Student: The target is an NleG family type III secretion effector from Escherichia. Where does our nanobody sit on it?

Target sequence: ENMELLSNYQLEELLDKIEVCAFNVEHAQLQVPESLRTCPVTLCEPEDGVFMRNSMNSNVCMLYDKMALIYLVKARAAHPLSRESIAVSMIVGRDNCAFDSDRGNFVLKN

Starting nanobody: EVQLVESGGGVVQPGRSLRLSCAASGFLLSDHIMHWVRQAPGKGLEWIGNIFAGGVTMYNPSLKSLVTISRDDSTNTLYLQMNSLRAEDTAIYYCAKAPQVTGDELVKPPVDYWGKGTLVTVSS

Predicted structure:
Amino acid sequence: ENMELLSNYQLEELLDKIEVCAFNVEHAQLQVPESLRTCPVTLCEPEDGVFMRNSMNSNVCMLYDKMALIYLVKARAAHPLSRESIAVSMIVGRDNCAFDSDRGNFVLKN
Amino acid sequence: EVQLVESGGGVVQPGRSLRLSCAASGFLLSDHIMHWVRQAPGKGLEWIGNIFAGGVTMYNPSLKSLVTISRDDSTNTLYLQMNSLRAEDTAIYYCAKAPQVTGDELVKPPVDYWGKGTLVTVSS
């Protein structure tokens, strides 16, 4: 099934958010299980990573490879996990997610 | 029951092309992200690429010019086309299914089902 088309304005906003929120994964020294340092799209640990919420209604995030996410957005692909359209509100900054040891996942801070 | 069965491997001469198949049952390929991954002798897993539910493909940049991923939804079969094979392409080739999550589900491994693999040996 094809994704909903993004307007050029919405696309640029999303790409800008990805760029602003990206960070160097090695420098971040994430002390989490290897599976949480692995991008679900590329199956590799990213050099530059971006947190994205698992769905519009989720406070759980995963780490994505920056360039893979840019590719998906430009291709107007669905969210890799939820199949929703990728929205700006799903892209979150490094400091807005934290590892929650009880849940074993990255979660949004309030 | 989800099953993934790869086929089409074997011994092939350098420079030739080969198409691998992955027959899926228990789910529709068109509903999920599907990956191809390989493991050369003594090496770790190497991601080749994937195909998304909508048909968009993504490839490992180092392999992009050599491989094509496609699927036939009518037979529920995933394909990997490999061209200009080299000795370093000798590996076990696996297809893999990504999970789908909804709502506030906790993260599962990025692959929930693996095929058993098919061996490709590139030998002169």
């Amino acid at each position: 099934e094809n994704m909903e088309l993004l307007s050029n304005y919405q696309l640029e906003e999303l790409l800008d958010k990805i760029e602003v929120c990206a960070f160097n994964v090695e420098h971040a020294q994430l002390q989490v299980p290897e599976s949480l340092r692995t991008c679900p799209v590329t199956l590799c640990e990213p050099e530059d990573g971006v947190f994205m919420r698992n769905s519009m209604n989720s406070n759980v995030c995963m780490l994505y490879d920056k360039m893979a996410l840019i590719y998906l957005v430009k291709a107007r692909a669905a969210h890799p996990l939820s199949r929703e359209s990728i929205a700006v509100s799903m892209i979150v900054g490094r400091d807005n997610c934290a590892f929650d040891s009880d849940r074993g996942n990255f979660v949004l801070k309030n | 029951e989800v099953q993934l069965v790869e086929s089409g491997g074997g011994v092939v001469q350098p420079g030739r092309s080969l198409r691998l198949s992955c027959a899926a049952s228990g789910f529709l390929l068109s509903d999920h992200i599907m990956h191809w991954v390989r493991q050369a002798p003594g090496k770790g897993l190497e991601w080749i690429g994937n195909i998304f539910a909508g048909g968009v493909t993504m490839y490992n940049p180092s392999l992009k010019s050599l491989v094509t991923i496609s699927r036939d939804d009518s037979t529920n079969t995933l394909y990997l086309q490999m061209n200009s094979l080299r000795a370093e392409d000798t590996a076990i080739y696996y297809c893999a299914k990504a999970p789908q999550v909804t709502g506030d589900e906790l993260v599962k491994p990025p692959v929930d089902y693996w095929g058993k693999g098919t061996l490709v040996t590139v030998s002169s």

Tutor: Mostly on loops, around target Val41, Ser58 and Leu81, and on the helix carrying target Tyr71 and Leu72. Numbering is sequential along each chain, without an antibody scheme. All structures and binding effects here are computed, not measured.

Student: What does p.Gln100Arg/p.Val107Tyr do in the binder's CDR3?

Tutor: It gives a better predicted binder, which becomes the parent for the next comparison. Tyr107 keeps valine's contact with target Met62 and backbone hydrogen bond to target Asn105, and also reaches target Leu81. Arg100, like glutamine, lies against target Arg83, despite their like charges. Neither substitution can be credited separately.

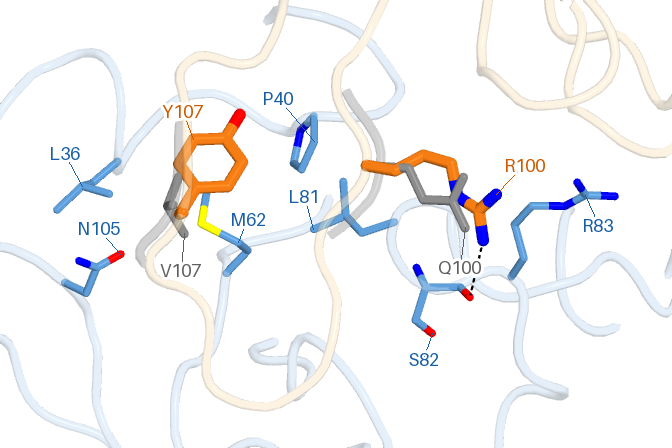
The p.Gln100Arg/p.Val107Tyr sites, with old side chains gray, new ones orange, and target residues, including Met62, Leu81 and Arg83, blue. Only one of the repeated predictions is pictured each time, with dashes for its possible hydrogen bonds; the text goes by what most predictions agree on, which may be fewer bonds.

Student: And p.Ile33Met/p.Met58Ile/p.Tyr107Gly?

Tutor: Predicted binding is about the same, so the parent stays. Met33 adds contact with target Val41, while Ile58 loses target Val41 and Ala68. Gly107 retains only the backbone bond, suggesting that side chain is dispensable.

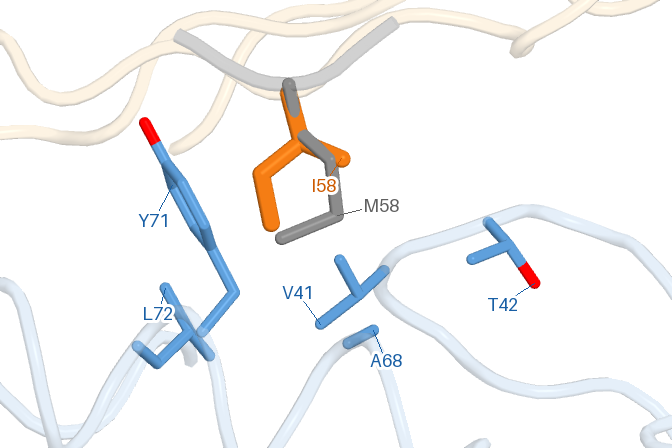
The p.Met58Ile site with target Val41, Ala68, Tyr71 and Leu72.

Student: What about p.Gly103Ala/p.Glu105Ala in CDR3?

Tutor: That is a predicted loss, and is dropped. Gly103 made backbone hydrogen bonds to target Ser55 and Ser58, whereas alanine holds no stable contact. Binder Glu105 was only marginally involved. Binder Val56 also loses target Tyr71 and Ala75, so the cost may be spread across the interface.

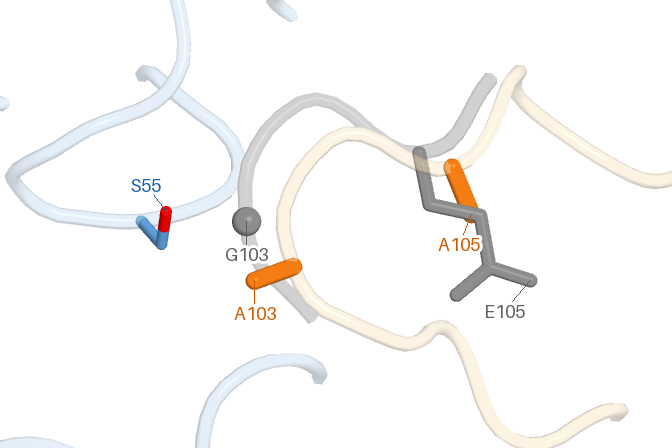
The p.Gly103Ala/p.Glu105Ala sites with target Ser55.

Student: How does p.Ile33Leu fare in CDR1?

Tutor: It is predicted to strengthen binding and joins the parent. Isoleucine rested on target Pro80, while leucine only grazes target Pro40, Val41 and Pro80. The contacts do not explain this gain.

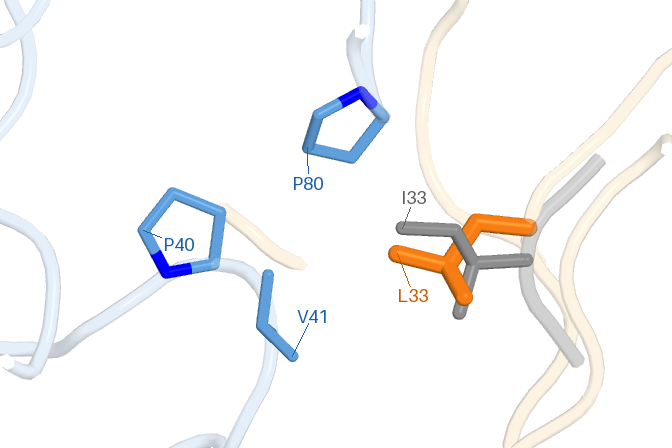
The p.Ile33Leu site with target Pro40, Val41 and Pro80.

Student: And p.Leu106Ile/p.Tyr107Val?

Tutor: It is computed to be neutral and is not kept. Either residue at 106 lies against target Arg103 and Asn105. In this parent, Tyr107 offers only its backbone bond; valine preserves that and adds contact with target Met62.

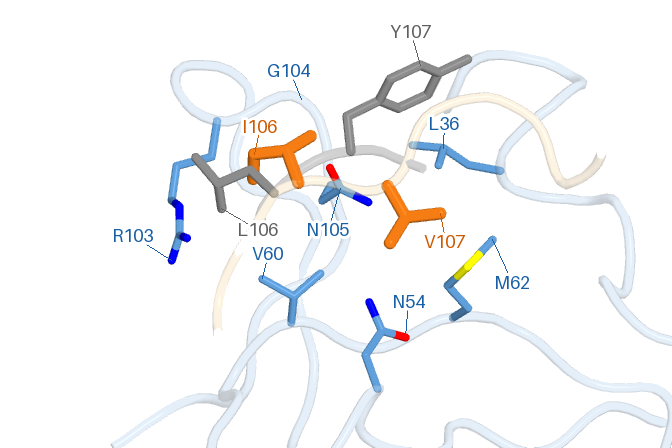
The p.Leu106Ile/p.Tyr107Val sites with target Met62, Arg103 and Asn105.

Student: What happens with p.His35Leu/p.Thr57Tyr, in CDR1 and CDR2?

Tutor: This variant is a poorer predicted binder, so the parent stands. His35 touched target Val41 and Leu43; leucine reaches only the latter, which the binder's framework Trp47 now loses. Tyr57 preserves the backbone bond to target Tyr71. Looser packing around target Leu43 may be responsible.

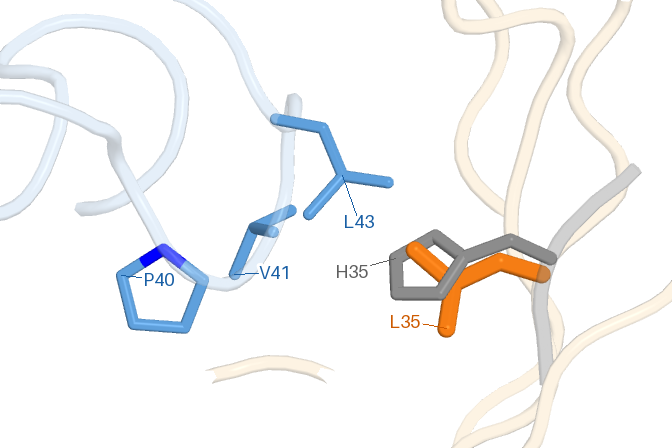
The p.His35Leu site with target Pro40, Val41 and Leu43.

Student: And p.Asn50Trp/p.Thr57Leu/p.Tyr107Asp?

Tutor: A large predicted loss rules it out. In CDR2, bulky Trp50 trades asparagine's hydrogen bond to the target Val41 backbone for packing against target Val41, Tyr71 and Leu72, apparently displacing binder Phe52. Leu57 keeps its backbone bond, but Asp107 loses the one to target Asn105. Either disruption could contribute.

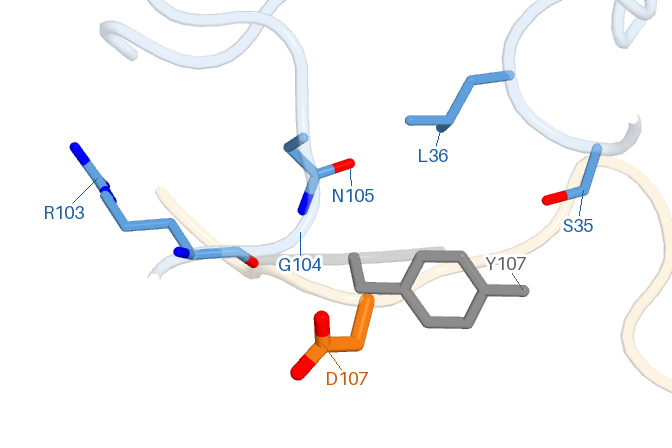
The p.Tyr107Asp site with target Arg103, Gly104 and Asn105.

Student: How about p.Glu105Ser/p.Tyr107Val?

Tutor: Predicted binding is essentially unchanged, and the parent remains. Serine, like glutamate, merely brushes target Asn54 and Val60, so the charge seems unimportant. Val107 again touches target Met62 and keeps the backbone bond.

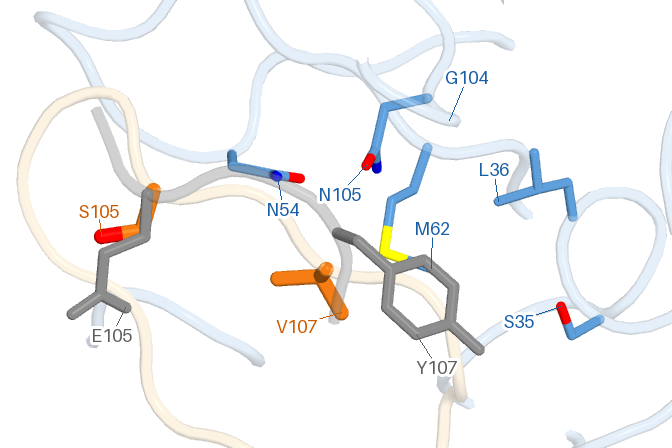
The p.Glu105Ser/p.Tyr107Val sites with target Asn54, Met62 and Asn105.

Student: What does p.Met58Val/p.Val101Lys/p.Pro110Tyr do?

Tutor: It is computed to be strongly unfavorable and is discarded. In the parent, Met58 spans target Val41, Ala68, Tyr71 and Leu72, Val101 meets target Leu81, and Pro110 touches target Thr38. The variant cannot be placed reliably, so its contacts are unknown. A charge beside hydrophobic target Leu81 might be costly, as might a shorter residue at 58 or a bulkier one at 110.

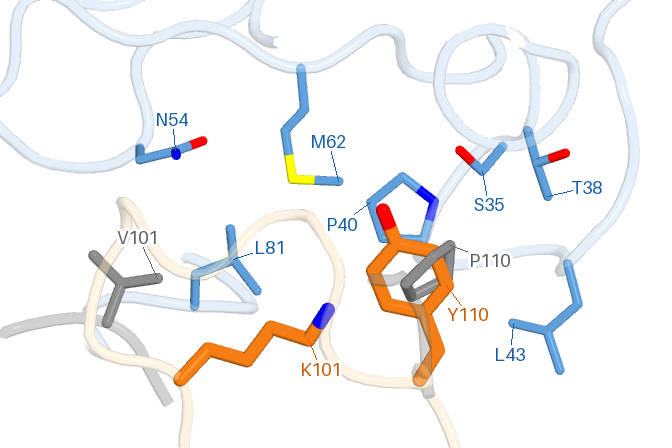
The p.Val101Lys/p.Pro110Tyr sites with target Thr38, Leu43 and Leu81.

Student: And p.His32Gln/p.Pro99Ile/p.Val101Ile?

Tutor: It is a comparable predicted binder and is not adopted. Gln32 gains a hydrogen bond to target Arg83, and Ile99 meets target Leu81 more fully than proline. Ile101 adds contact with target Asn54 and a backbone bond to target Ser82. Extra contacts need not bring a predicted gain.

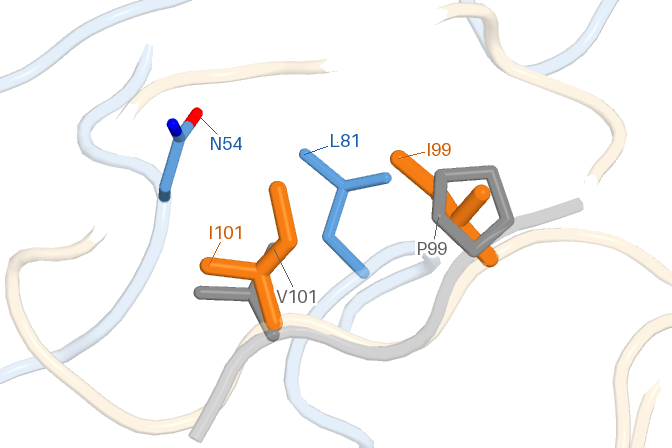
The p.Pro99Ile/p.Val101Ile sites with target Asn54 and Leu81.

Student: What about p.Phe52Ala/p.Glu105Ser?

Tutor: The prediction is level with the parent, which stays. Ala52 gives up the ring's contacts with target Val41, Leu72 and Pro80, while Ser105 remains peripheral. New contacts, from binder Val101 to target Ser82 and binder Tyr107 to target Ser35, may compensate.

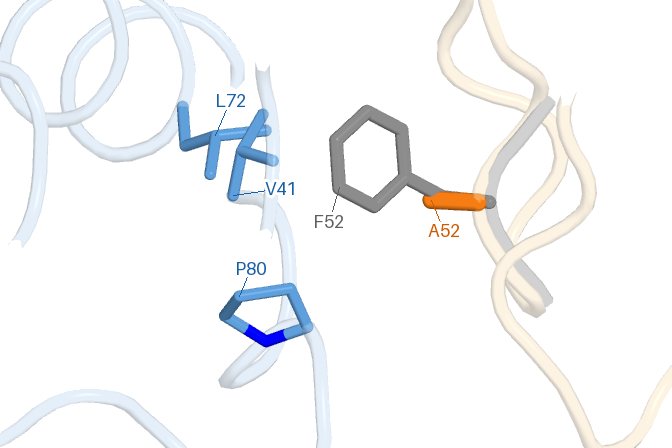
The p.Phe52Ala site with target Val41, Leu72 and Pro80.

Student: How does p.Asp31Ser/p.Leu33Tyr fare in CDR1?

Tutor: It is predicted to weaken binding greatly and is dropped. Ser31 loses aspartate's backbone bond to target Arg83. Tyr33 settles on target Pro80, while binder Phe52 loses target Val41 and Pro80, and binder Ala53 loses target Arg83. The larger ring may crowd its neighbors, though neither substitution is isolated.

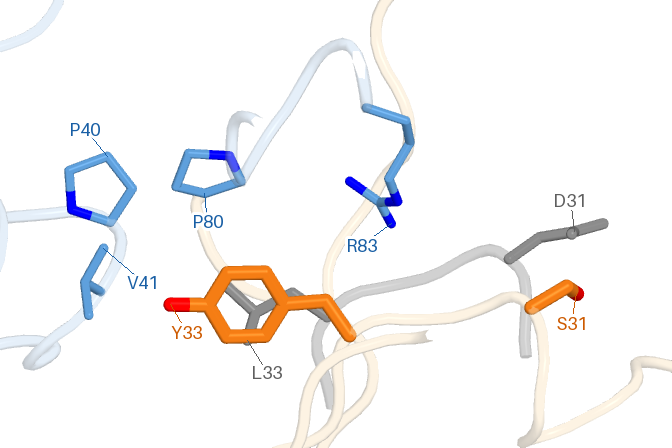
The p.Asp31Ser/p.Leu33Tyr sites with target Val41, Pro80 and Arg83.

Student: And p.Phe52Leu/p.Val101Met/p.Pro109Asn?

Tutor: That is a predicted gain, and becomes the parent. Leu52 keeps target Leu72 and Pro80 but loses target Val41. Met101, like valine, lies against target Leu81 and pairs with its backbone. Position 109 has no lasting contact before or after. The hydrophobic replacements may fit more comfortably, but the contacts reveal no clear cause.

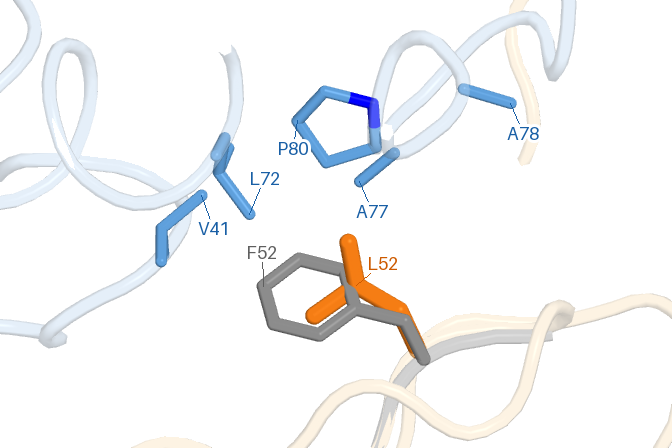
The p.Phe52Leu site with target Val41, Leu72 and Pro80.

Student: What happens with p.Met101Val/p.Asp104Gly?

Tutor: It is computed to be neutral, so the parent holds. Val101 keeps the interactions with target Leu81 and adds target Asn54. Gly104 forfeits aspartate's hydrogen bonds to target Ser58 and Asn59 and its salt bridge to target Arg103. Such polar contacts may barely repay the cost of shedding water.

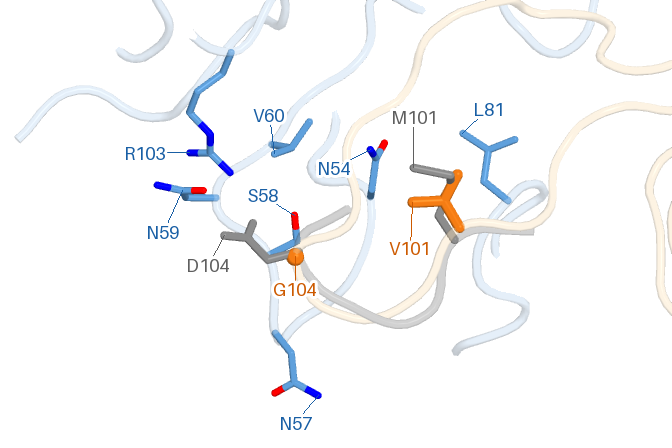
The p.Met101Val/p.Asp104Gly sites with target Ser58, Asn59, Leu81 and Arg103.

Student: How about p.Asp31Pro/p.Tyr107Ala?

Tutor: Predicted binding is similar, and neither substitution is kept. Pro31 still touches target Arg83, without the salt bridge aspartate makes in this parent. Ala107 loses tyrosine's packing against target Pro40, Met62 and Leu81 but retains the backbone bond, which may matter more.

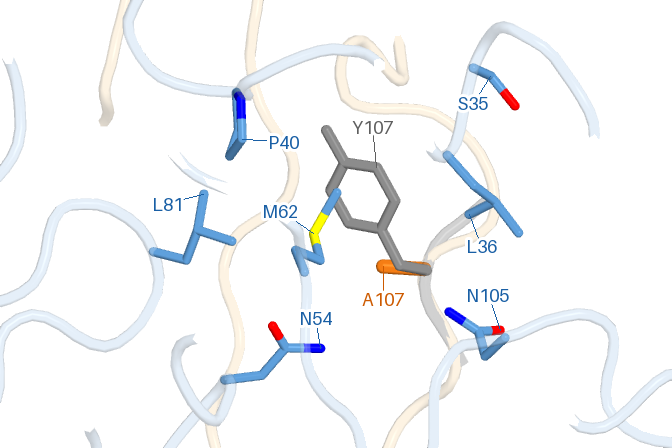
The p.Tyr107Ala site with target Pro40, Met62, Leu81 and Asn105.

Student: And p.Gly103Asn?

Tutor: It makes no appreciable predicted difference, so the parent stays. Both residues only skim target Ser55, Asn57 and Ser58, and binder Thr102 gains a backbone bond to target Ser55. Glycine appears not to be essential here.

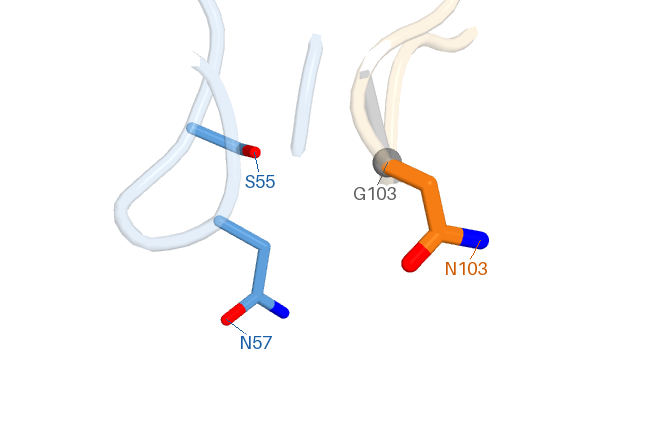
The p.Gly103Asn site with target Ser55 and Asn57.

Student: Which design ranks highest overall?

Tutor: The one carrying p.Ile33Leu/p.Phe52Leu/p.Gln100Arg/p.Val101Met/p.Val107Tyr/p.Pro109Asn. It is a far better predicted binder than the start, with a confidently modelled interface.

Its sequence: EVQLVESGGGVVQPGRSLRLSCAASGFLLSDHLMHWVRQAPGKGLEWIGNILAGGVTMYNPSLKSLVTISRDDSTNTLYLQMNSLRAEDTAIYYCAKAPRMTGDELYKNPVDYWGKGTLVTVSS

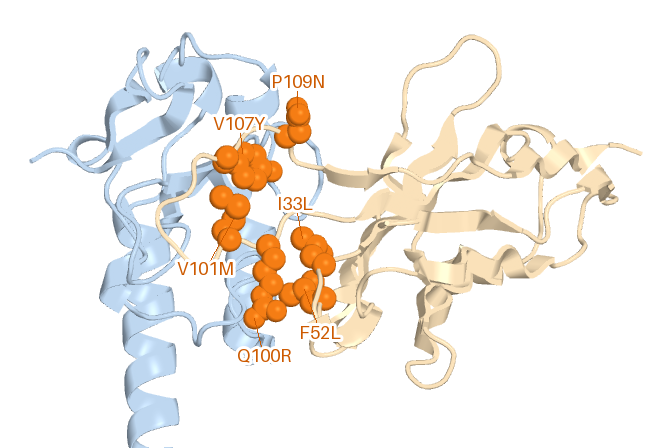
The whole final complex, with the target pale blue, the binder pale orange, and side chains differing from the start as orange spheres.

Student: What does this target want from a binder?

Tutor: The predictions favor moderately sized hydrophobic side chains: binder Leu52 and Met58 around target Leu72, Met101 or Val101 against target Leu81, and Leu33 near target Pro80. Of these, only Leu33 shows a gain by itself. They also favor keeping binder His35, Trp47 and hydrogen-bonding Asn50 against the target loop from Val41 to Leu43, along with the backbone bonds from binder 57, 101 and 107 to target Tyr71, Leu81 and Asn105, respectively. Smaller side chains are tolerated at binder 52, 104, 105 and 107.

Changes to avoid in the binder, each seen only in combination, are chiefly large aromatics at 33, 50 or 110, lysine at 101, aspartate at 107, leucine at 35 and alanine at 103.